# Antibody Fv against an alphaproteobacterial carrier domain

The binder covers a helical stretch and an adjoining loop of a carrier domain-containing protein from Alphaproteobacteria. This surface mixes acidic side chains with hydrophobic ones.

Target sequence: MDRAEVDTRIRTIIEPFNKKGVEITDATTFQNDLEFDSLTVMDFVAEIEDEFDIIISMNQQAEIENYGQLVDAVTKMASD

Starting Fv: VH: QVQLQESGPGLVAPSQSLSITCTVSGFSITDHQMNWVRQPPGKGLEWLGMIDKNDVTNYNSALKSRLSISKDNSKSQVFLKMNSLHTDDTARYYCARLRQSNFDYWGQGTTLTVSS VL: DIVLTQSPASLSASVGETVTITCRASGNVDIRLAWYQQKQGKSPQLLVYYVKRLKDGVPSRFSGSGSGTQYSLKINSLQPEDFGSYYCQHLSQNTVTFGGGTKLEIK

In silico complex, binder last:
Amino acid sequence: MDRAEVDTRIRTIIEPFNKKGVEITDATTFQNDLEFDSLTVMDFVAEIEDEFDIIISMNQQAEIENYGQLVDAVTKMASD
Amino acid sequence: QVQLQESGPGLVAPSQSLSITCTVSGFSITDHQMNWVRQPPGKGLEWLGMIDKNDVTNYNSALKSRLSISKDNSKSQVFLKMNSLHTDDTARYYCARLRQSNFDYWGQGTTLTVSS
Amino acid sequence: DIVLTQSPASLSASVGETVTITCRASGNVDIRLAWYQQKQGKSPQLLVYYVKRLKDGVPSRFSGSGSGTQYSLKINSLQPEDFGSYYCQHLSQNTVTFGGGTKLEIK
Repeated sequence: MDRAEVDTRIRTIIEPFNKKGVEITDATTFQNDLEFDSLTVMDFVAEIEDEFDIIISMNQQAEIENYGQLVDAVTKMASD
Repeated sequence: QVQLQESGPGLVAPSQSLSITCTVSGFSITDHQMNWVRQPPGKGLEWLGMIDKNDVTNYNSALKSRLSISKDNSKSQVFLKMNSLHTDDTARYYCARLRQSNFDYWGQGTTLTVSS
Repeated sequence: DIVLTQSPASLSASVGETVTITCRASGNVDIRLAWYQQKQGKSPQLLVYYVKRLKDGVPSRFSGSGSGTQYSLKINSLQPEDFGSYYCQHLSQNTVTFGGGTKLEIK
């Protein structure tokens, strides 16, 4: 699965979480730009895991701060 | 309403094969990983295996050589097959839906008895 | 594979008591630990997932806790409907493990 397809699917998943209608670019941060609290992050990540049949460990989640990093990580995991 | 319903033969002789069907309604099995779990009488839960949205399977390592899981998306059905049955395979067999690393919906289960 | 060891195997308690059931993991569960209740003759039902999050509709007298290799389900002020069996469960990469179960009986 290529990055463009992963990006498209994640954009669909994030839509109900993007309450403020923030523009989503690779640089968009979850905490500062999207203002996700820890519970929202947990729910969002769970939807990603379910969509792609992956597990994103807490260590891996700690390294993901912005949208581009998430797409890259999921692309790598979904390719395995 | 989400429903999962298992159906199977009830009674089977040793050395024969088991085939159980899980029929699903209220959601699409193309959207969720599906799992099989069994419970011998008076005993605990034992995971048997899974099939994900892309037909990738994984099985309990102790039983892997005897198990096969498949599905038919168009019929909303998940299948469990187990070969070379022993009396120790007597149990209630459940199908369950995976969501958020847990099983949020279970069928009522179907009982298999393996006896001469 | 992670092994889950539940204790006690059985427990007798009265309505109104508070009980704690434990689940010890042989390795890191990475928050992927859940608790199920199974009443006599019924299918298991999810109570708690991600260690401490209650499934919608589960009474607040249930709580999950733990870290590292030690996890617990606590039931405050037991009700008649709480008697039955309890199982912990862990998910790792496409593999699921259950604890051996704890039977909670009325005293």

All structures and binding effects here are model predictions, not experimental findings. Numbering is sequential along each chain. Each variant is built on and compared with the incumbent, the best design so far, which is initially the starting Fv.

## Light Y50->L

Light Y50, in CDR-L2, rests against target M42 and A46. Adding Y50->L to the binder should make binding much weaker. The variant has no reliable pose, so its contacts are unknown. Leucine is hydrophobic but may be a poor substitute for a broad, flat ring.

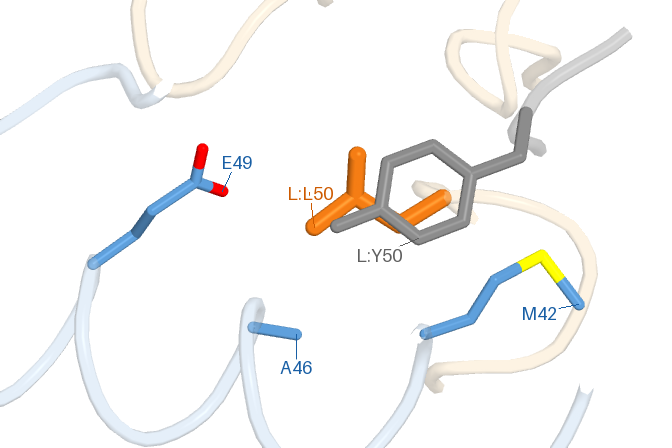
Light Y50->L beside target M42, A46 and E49, with the old side chain gray, the new one orange and target residues blue. Only one of the repeated predictions is pictured each time, with dashes for its possible hydrogen bonds; only those that persist from model to model count as bonds in the text.

## Light Y50->I

Isoleucine now replaces the same tyrosine over target M42 and A46. For this variant, the predicted strength of binding shrinks sharply. Its placement is again uncertain, suggesting that aliphatic bulk is not enough here.

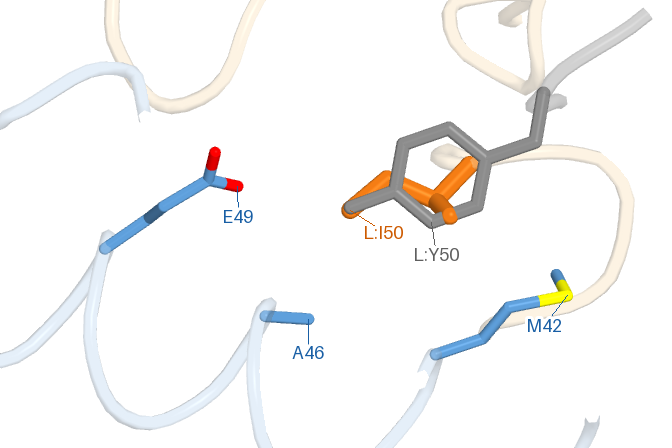
Light Y50->I near target M42, A46 and E49.

## Light D30->A

Light D30, in CDR-L1, touches target S57 and M58 and hydrogen bonds to the M58 backbone. D30->A, when placed in the incumbent, shifts predicted binding very unfavorably. No dependable complex emerges. Alanine's side chain cannot accept a hydrogen bond, which probably removes an anchor.

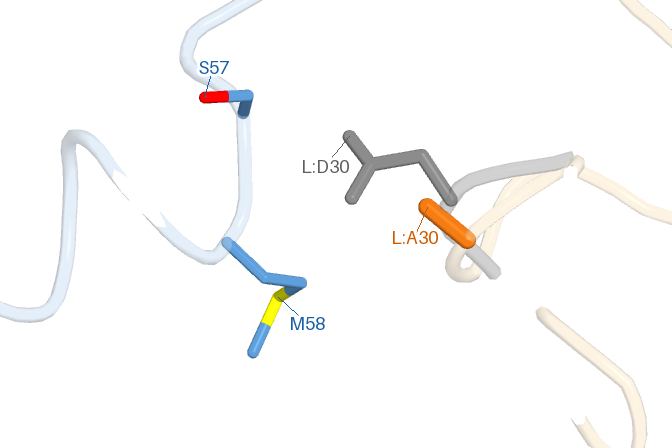
Light D30->A, laid onto the earlier design's pose, by target S57 and M58.

## Heavy D52->K and light R32->A

Heavy D52, in CDR-H2, lies against the like-charged target D53. Light R32, in CDR-L1, forms a salt bridge with target E49, contacts I55 and hydrogen bonds to the I56 backbone. Against the target, the double variant is predicted to perform worse than the incumbent.

Heavy K52 touches target D53 without a salt bridge, and light A32 makes no lasting contact. Light Y50 gains a hydrogen bond to target E49, while heavy K53 loses its salt bridge and packing with target E51. Losing the arginine is a plausible cause, but the two mutations are not separated.

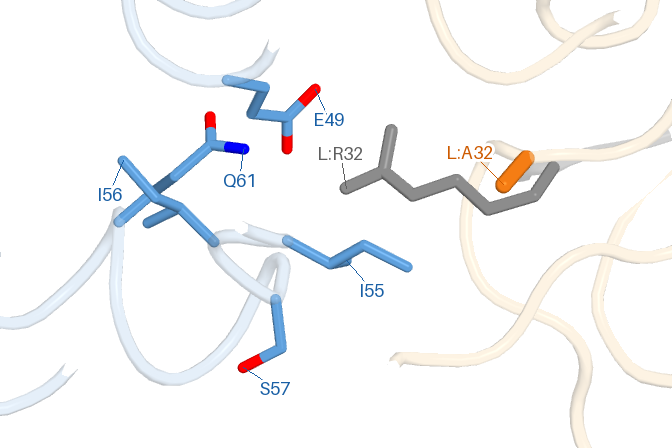
Light R32->A near target E49, I55 and I56.

## Heavy K53->R

Heavy K53, in CDR-H2, hydrogen bonds to the backbone of target D50 and E51, pairs with the E51 carboxylate, and contacts target D53. Adding K53->R should make binding weaker. The model cannot place this variant with confidence. The charge is unchanged, so lysine's compact tip may fit these backbone oxygens better.

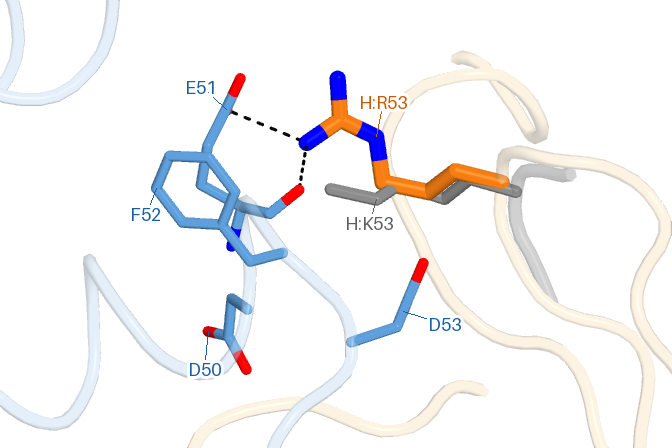
Heavy K53->R beside target D50, E51 and D53.

## Light R32->L

Leucine replaces the arginine that engages target E49, I55 and I56. The modelled strength of binding drops steeply, and the pose is unresolved. Leucine could suit target I55, but its side chain offers E49 and the I56 backbone no polar partner.

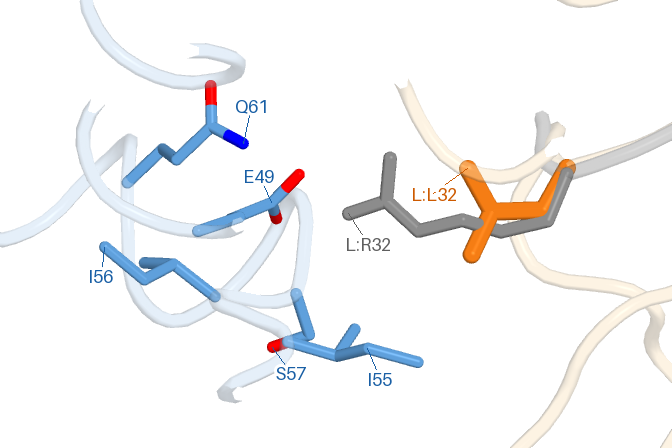
Light R32->L, laid onto the earlier design's pose, near target E49, I55 and I56.

## Heavy S101->T

Heavy S101, in CDR-H3, only grazes target E49. S101->T, when placed in the incumbent, shifts computed binding far in the unfavorable direction. No trustworthy pose results. So faint a contact does not explain this, though the extra methyl might crowd the loop.

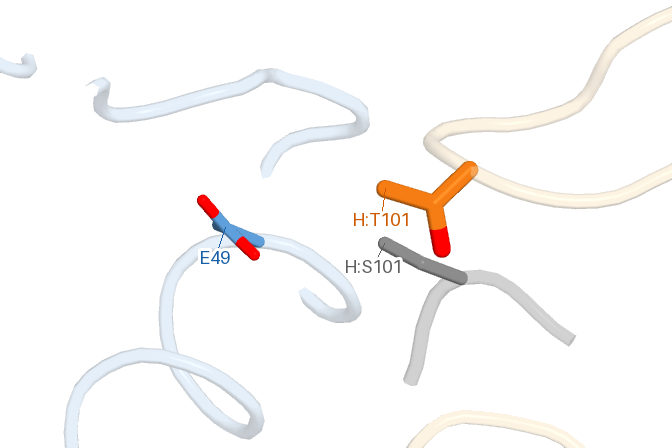
Heavy S101->T near target E49.

## Light R53->Y

Light R53, in CDR-L2, leans on target L39 and forms a salt bridge with D43. The R53->Y variant is expected to perform worse than the incumbent. Tyrosine lies against target L39 and M42 but gives up the salt bridge, which appears to be worth more than the ring's packing.

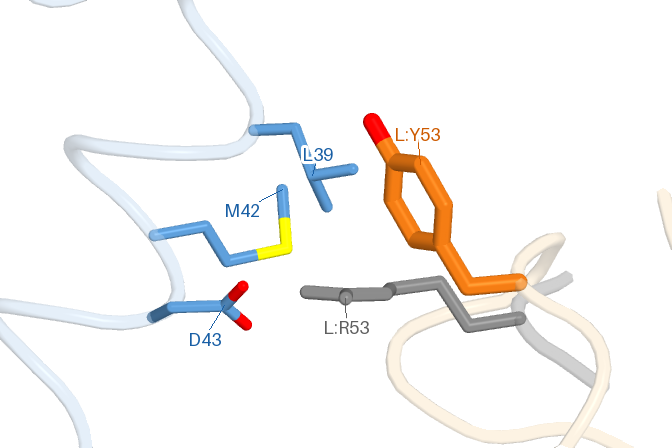
Light R53->Y with target L39, M42 and D43.

## Heavy D31->S

Heavy D31, in CDR-H1, has no stable contact with the target. Adding D31->S should make binding tighter, and this variant becomes the incumbent. Serine makes no steady contact either, and heavy K53 loses its salt bridge and packing with target E51. The contacts do not account for the gain; less negative charge near an acidic target is one possible reason.

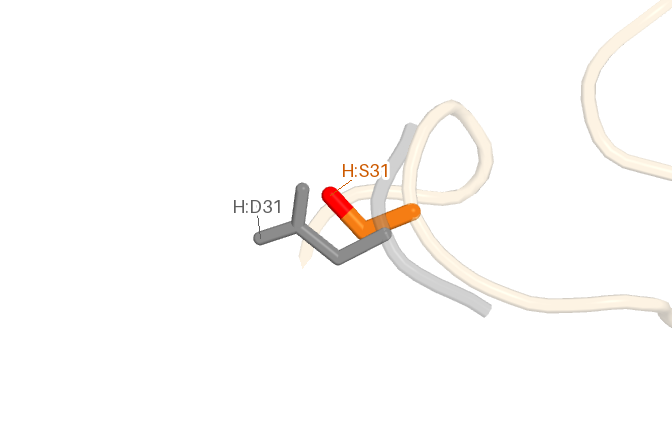
Heavy D31->S, with no target residue close enough to draw.

## Light R32->Y

In the new incumbent, light R32 still engages target E49, I55 and I56. For the R32->Y variant, the predicted strength of binding shrinks. Tyrosine packs against target E49 and I55 and hydrogen bonds to E49 and the I56 backbone. Heavy K53 regains contact with target E51, and light R53 loses a contact with target M42. The same partners are reached, so the missing positive charge is the likely cost.

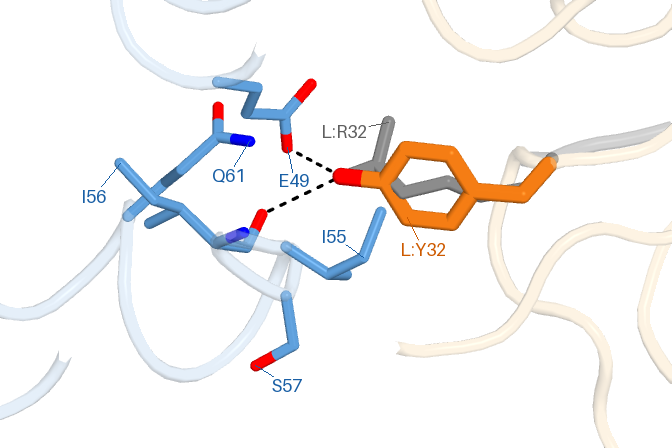
Light R32->Y beside target E49, I55 and I56.

## Light Y50->T

Threonine replaces the ring covering target M42 and A46. In the incumbent, Y50->T shifts modelled binding very unfavorably and leaves the docking uncertain. Together with leucine and isoleucine, this suggests that the site needs tyrosine's reach or flat face.

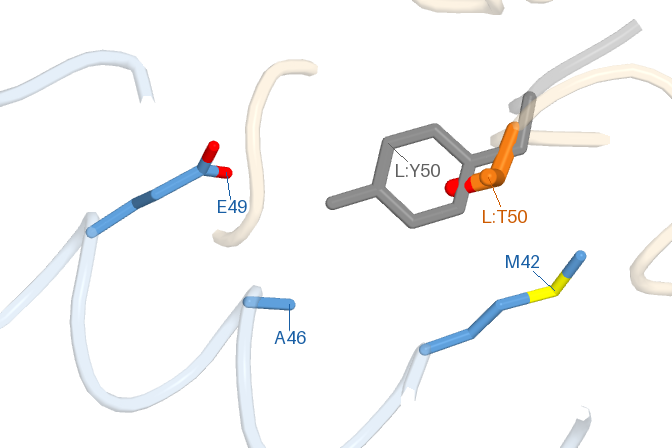
Light Y50->T near target M42, A46 and E49.

## Heavy R99->E

Heavy R99, in CDR-H3, forms a salt bridge with target E47. The R99->E variant is predicted to perform far worse than the incumbent. It yields no credible pose, probably because the charge reversal turns attraction into repulsion.

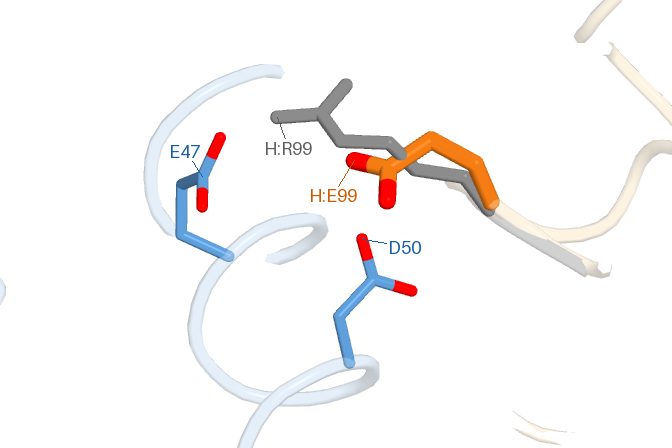
Heavy R99->E, laid onto the earlier design's pose, near target E47 and D50.

## Heavy D52->N

Heavy D52 still presses its carboxylate close to target D53. Adding D52->N should make binding tighter, and the mutation joins heavy D31->S in the incumbent. Asparagine keeps the contact with target D53, while light R53 loses its touch on target M42. A neutral side chain of nearly the same shape presumably relieves the repulsion.

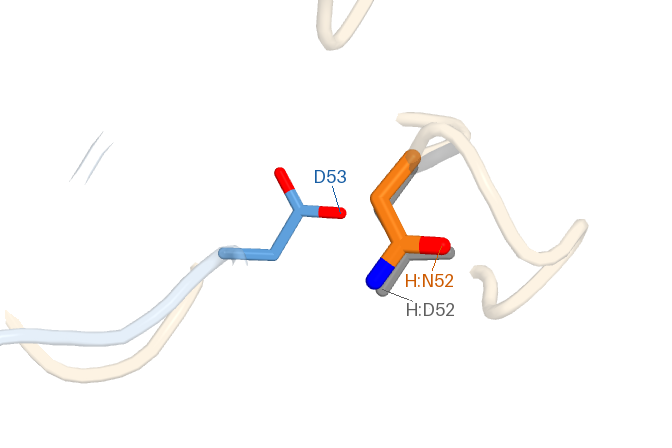
Heavy D52->N beside target D53.

## Light R32->H

Histidine replaces the arginine spanning target E49, I55 and I56. The computed strength of binding falls heavily. Histidine hydrogen bonds to target E49, as light Y50 now does, and touches I55, but the bond to the I56 backbone is gone. It is shorter than arginine and mostly uncharged, which may both matter.

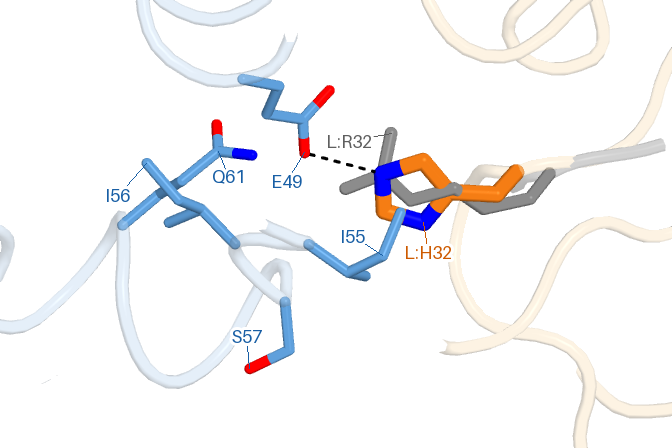
Light R32->H near target E49, I55 and I56.

## Heavy Q100->R and light R32->Y

Heavy Q100, in CDR-H3, touches target A46 and hydrogen bonds through its own backbone to target D50. Light R32 holds target E49, I55 and I56. The pair, when placed in the incumbent, favorably shifts predicted binding, and both mutations are carried forward.

Heavy R100 keeps the glutamine's contacts and adds salt bridges to target D43 and E47. Light Y32 again reaches target E49, I55 and the I56 backbone. Since R32->Y alone was unfavorable, the new salt bridges are a tempting explanation. However, Q100->R is never tested alone and the incumbent has since gained heavy N52, so credit stays with the pair.

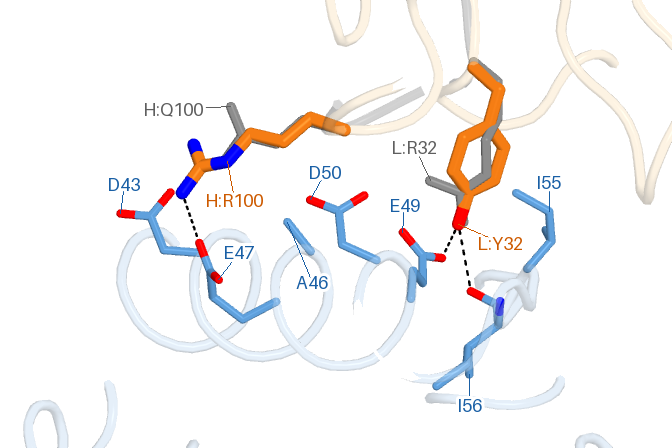
Light R32->Y and heavy Q100->R with target D43, E47, E49, I55 and I56.

## Heavy D55->G and heavy N58->Y

Heavy D55 and N58, in CDR-H2, make no persistent target contact. This variant is predicted to perform on par with the incumbent, which stays. Neither new residue engages the target, although heavy Q33 now touches target D53. Both positions seem peripheral, and removing an acid evidently need not help.

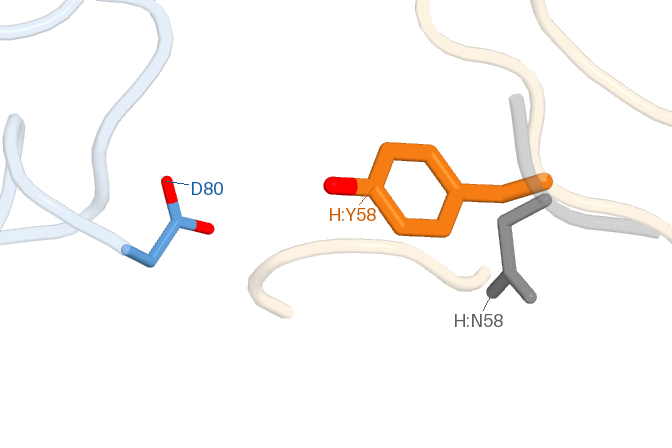
Heavy N58->Y with target D80.

## Heavy S101->G and light L91->W

Heavy S101 brushes target E49, D50 and I55, and light L91, in CDR-L3, rests on target I55. Adding both mutations should make binding much weaker. Glycine loses the light contacts of the serine, while tryptophan still touches target I55. Light Q93 trades its hydrogen bond to the target I55 backbone for packing. Crowding by tryptophan or a looser CDR-H3 could be responsible; the pair cannot distinguish them.

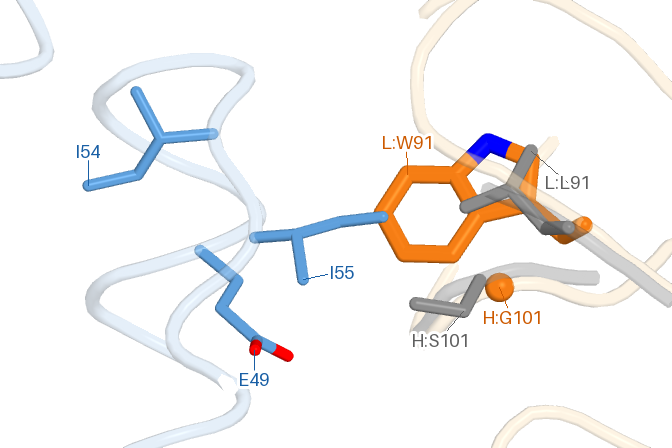
Light L91->W and heavy S101->G near target E49, I54 and I55.

## Final design

The best design carries heavy D31->S, D52->N and Q100->R with light R32->Y. It has a confidently modelled interface and is predicted to bind far better than the starting Fv.

Final sequence: VH: QVQLQESGPGLVAPSQSLSITCTVSGFSITSHQMNWVRQPPGKGLEWLGMINKNDVTNYNSALKSRLSISKDNSKSQVFLKMNSLHTDDTARYYCARLRRSNFDYWGQGTTLTVSS VL: DIVLTQSPASLSASVGETVTITCRASGNVDIYLAWYQQKQGKSPQLLVYYVKRLKDGVPSRFSGSGSGTQYSLKINSLQPEDFGSYYCQHLSQNTVTFGGGTKLEIK

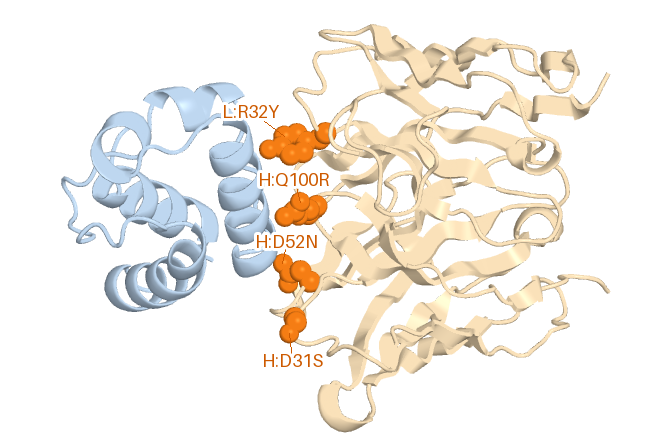
The final complex, with the target pale blue, the binder pale orange and side chains that differ from the start as orange spheres.

## What this target wants

The predictions favor positive charge facing target D43 and E47, supplied by light R53 and heavy R99 and R100. Heavy 53 prefers lysine to arginine against the backbone of target D50 and E51. Neutral polar residues are favored over aspartate at heavy 52, beside target D53, and at heavy 31.

Light 50 favors tyrosine over target M42 and A46, and light 30 favors aspartate at the target M58 backbone. Light 32 appears to need a long hydrogen-bonding side chain that spans target E49, I55 and I56. Arginine wins the single comparisons there, and tyrosine is favored only in the design with heavy R100. Light L91 and Q93 complete the contact around target I55.

The models argue against an acid at heavy 99, smaller nonaromatic residues at light 50, shorter side chains at light 32, and giving up light R53's salt bridge for packing. They also favor keeping heavy S101, despite its faint contacts, over either threonine or glycine paired with light W91.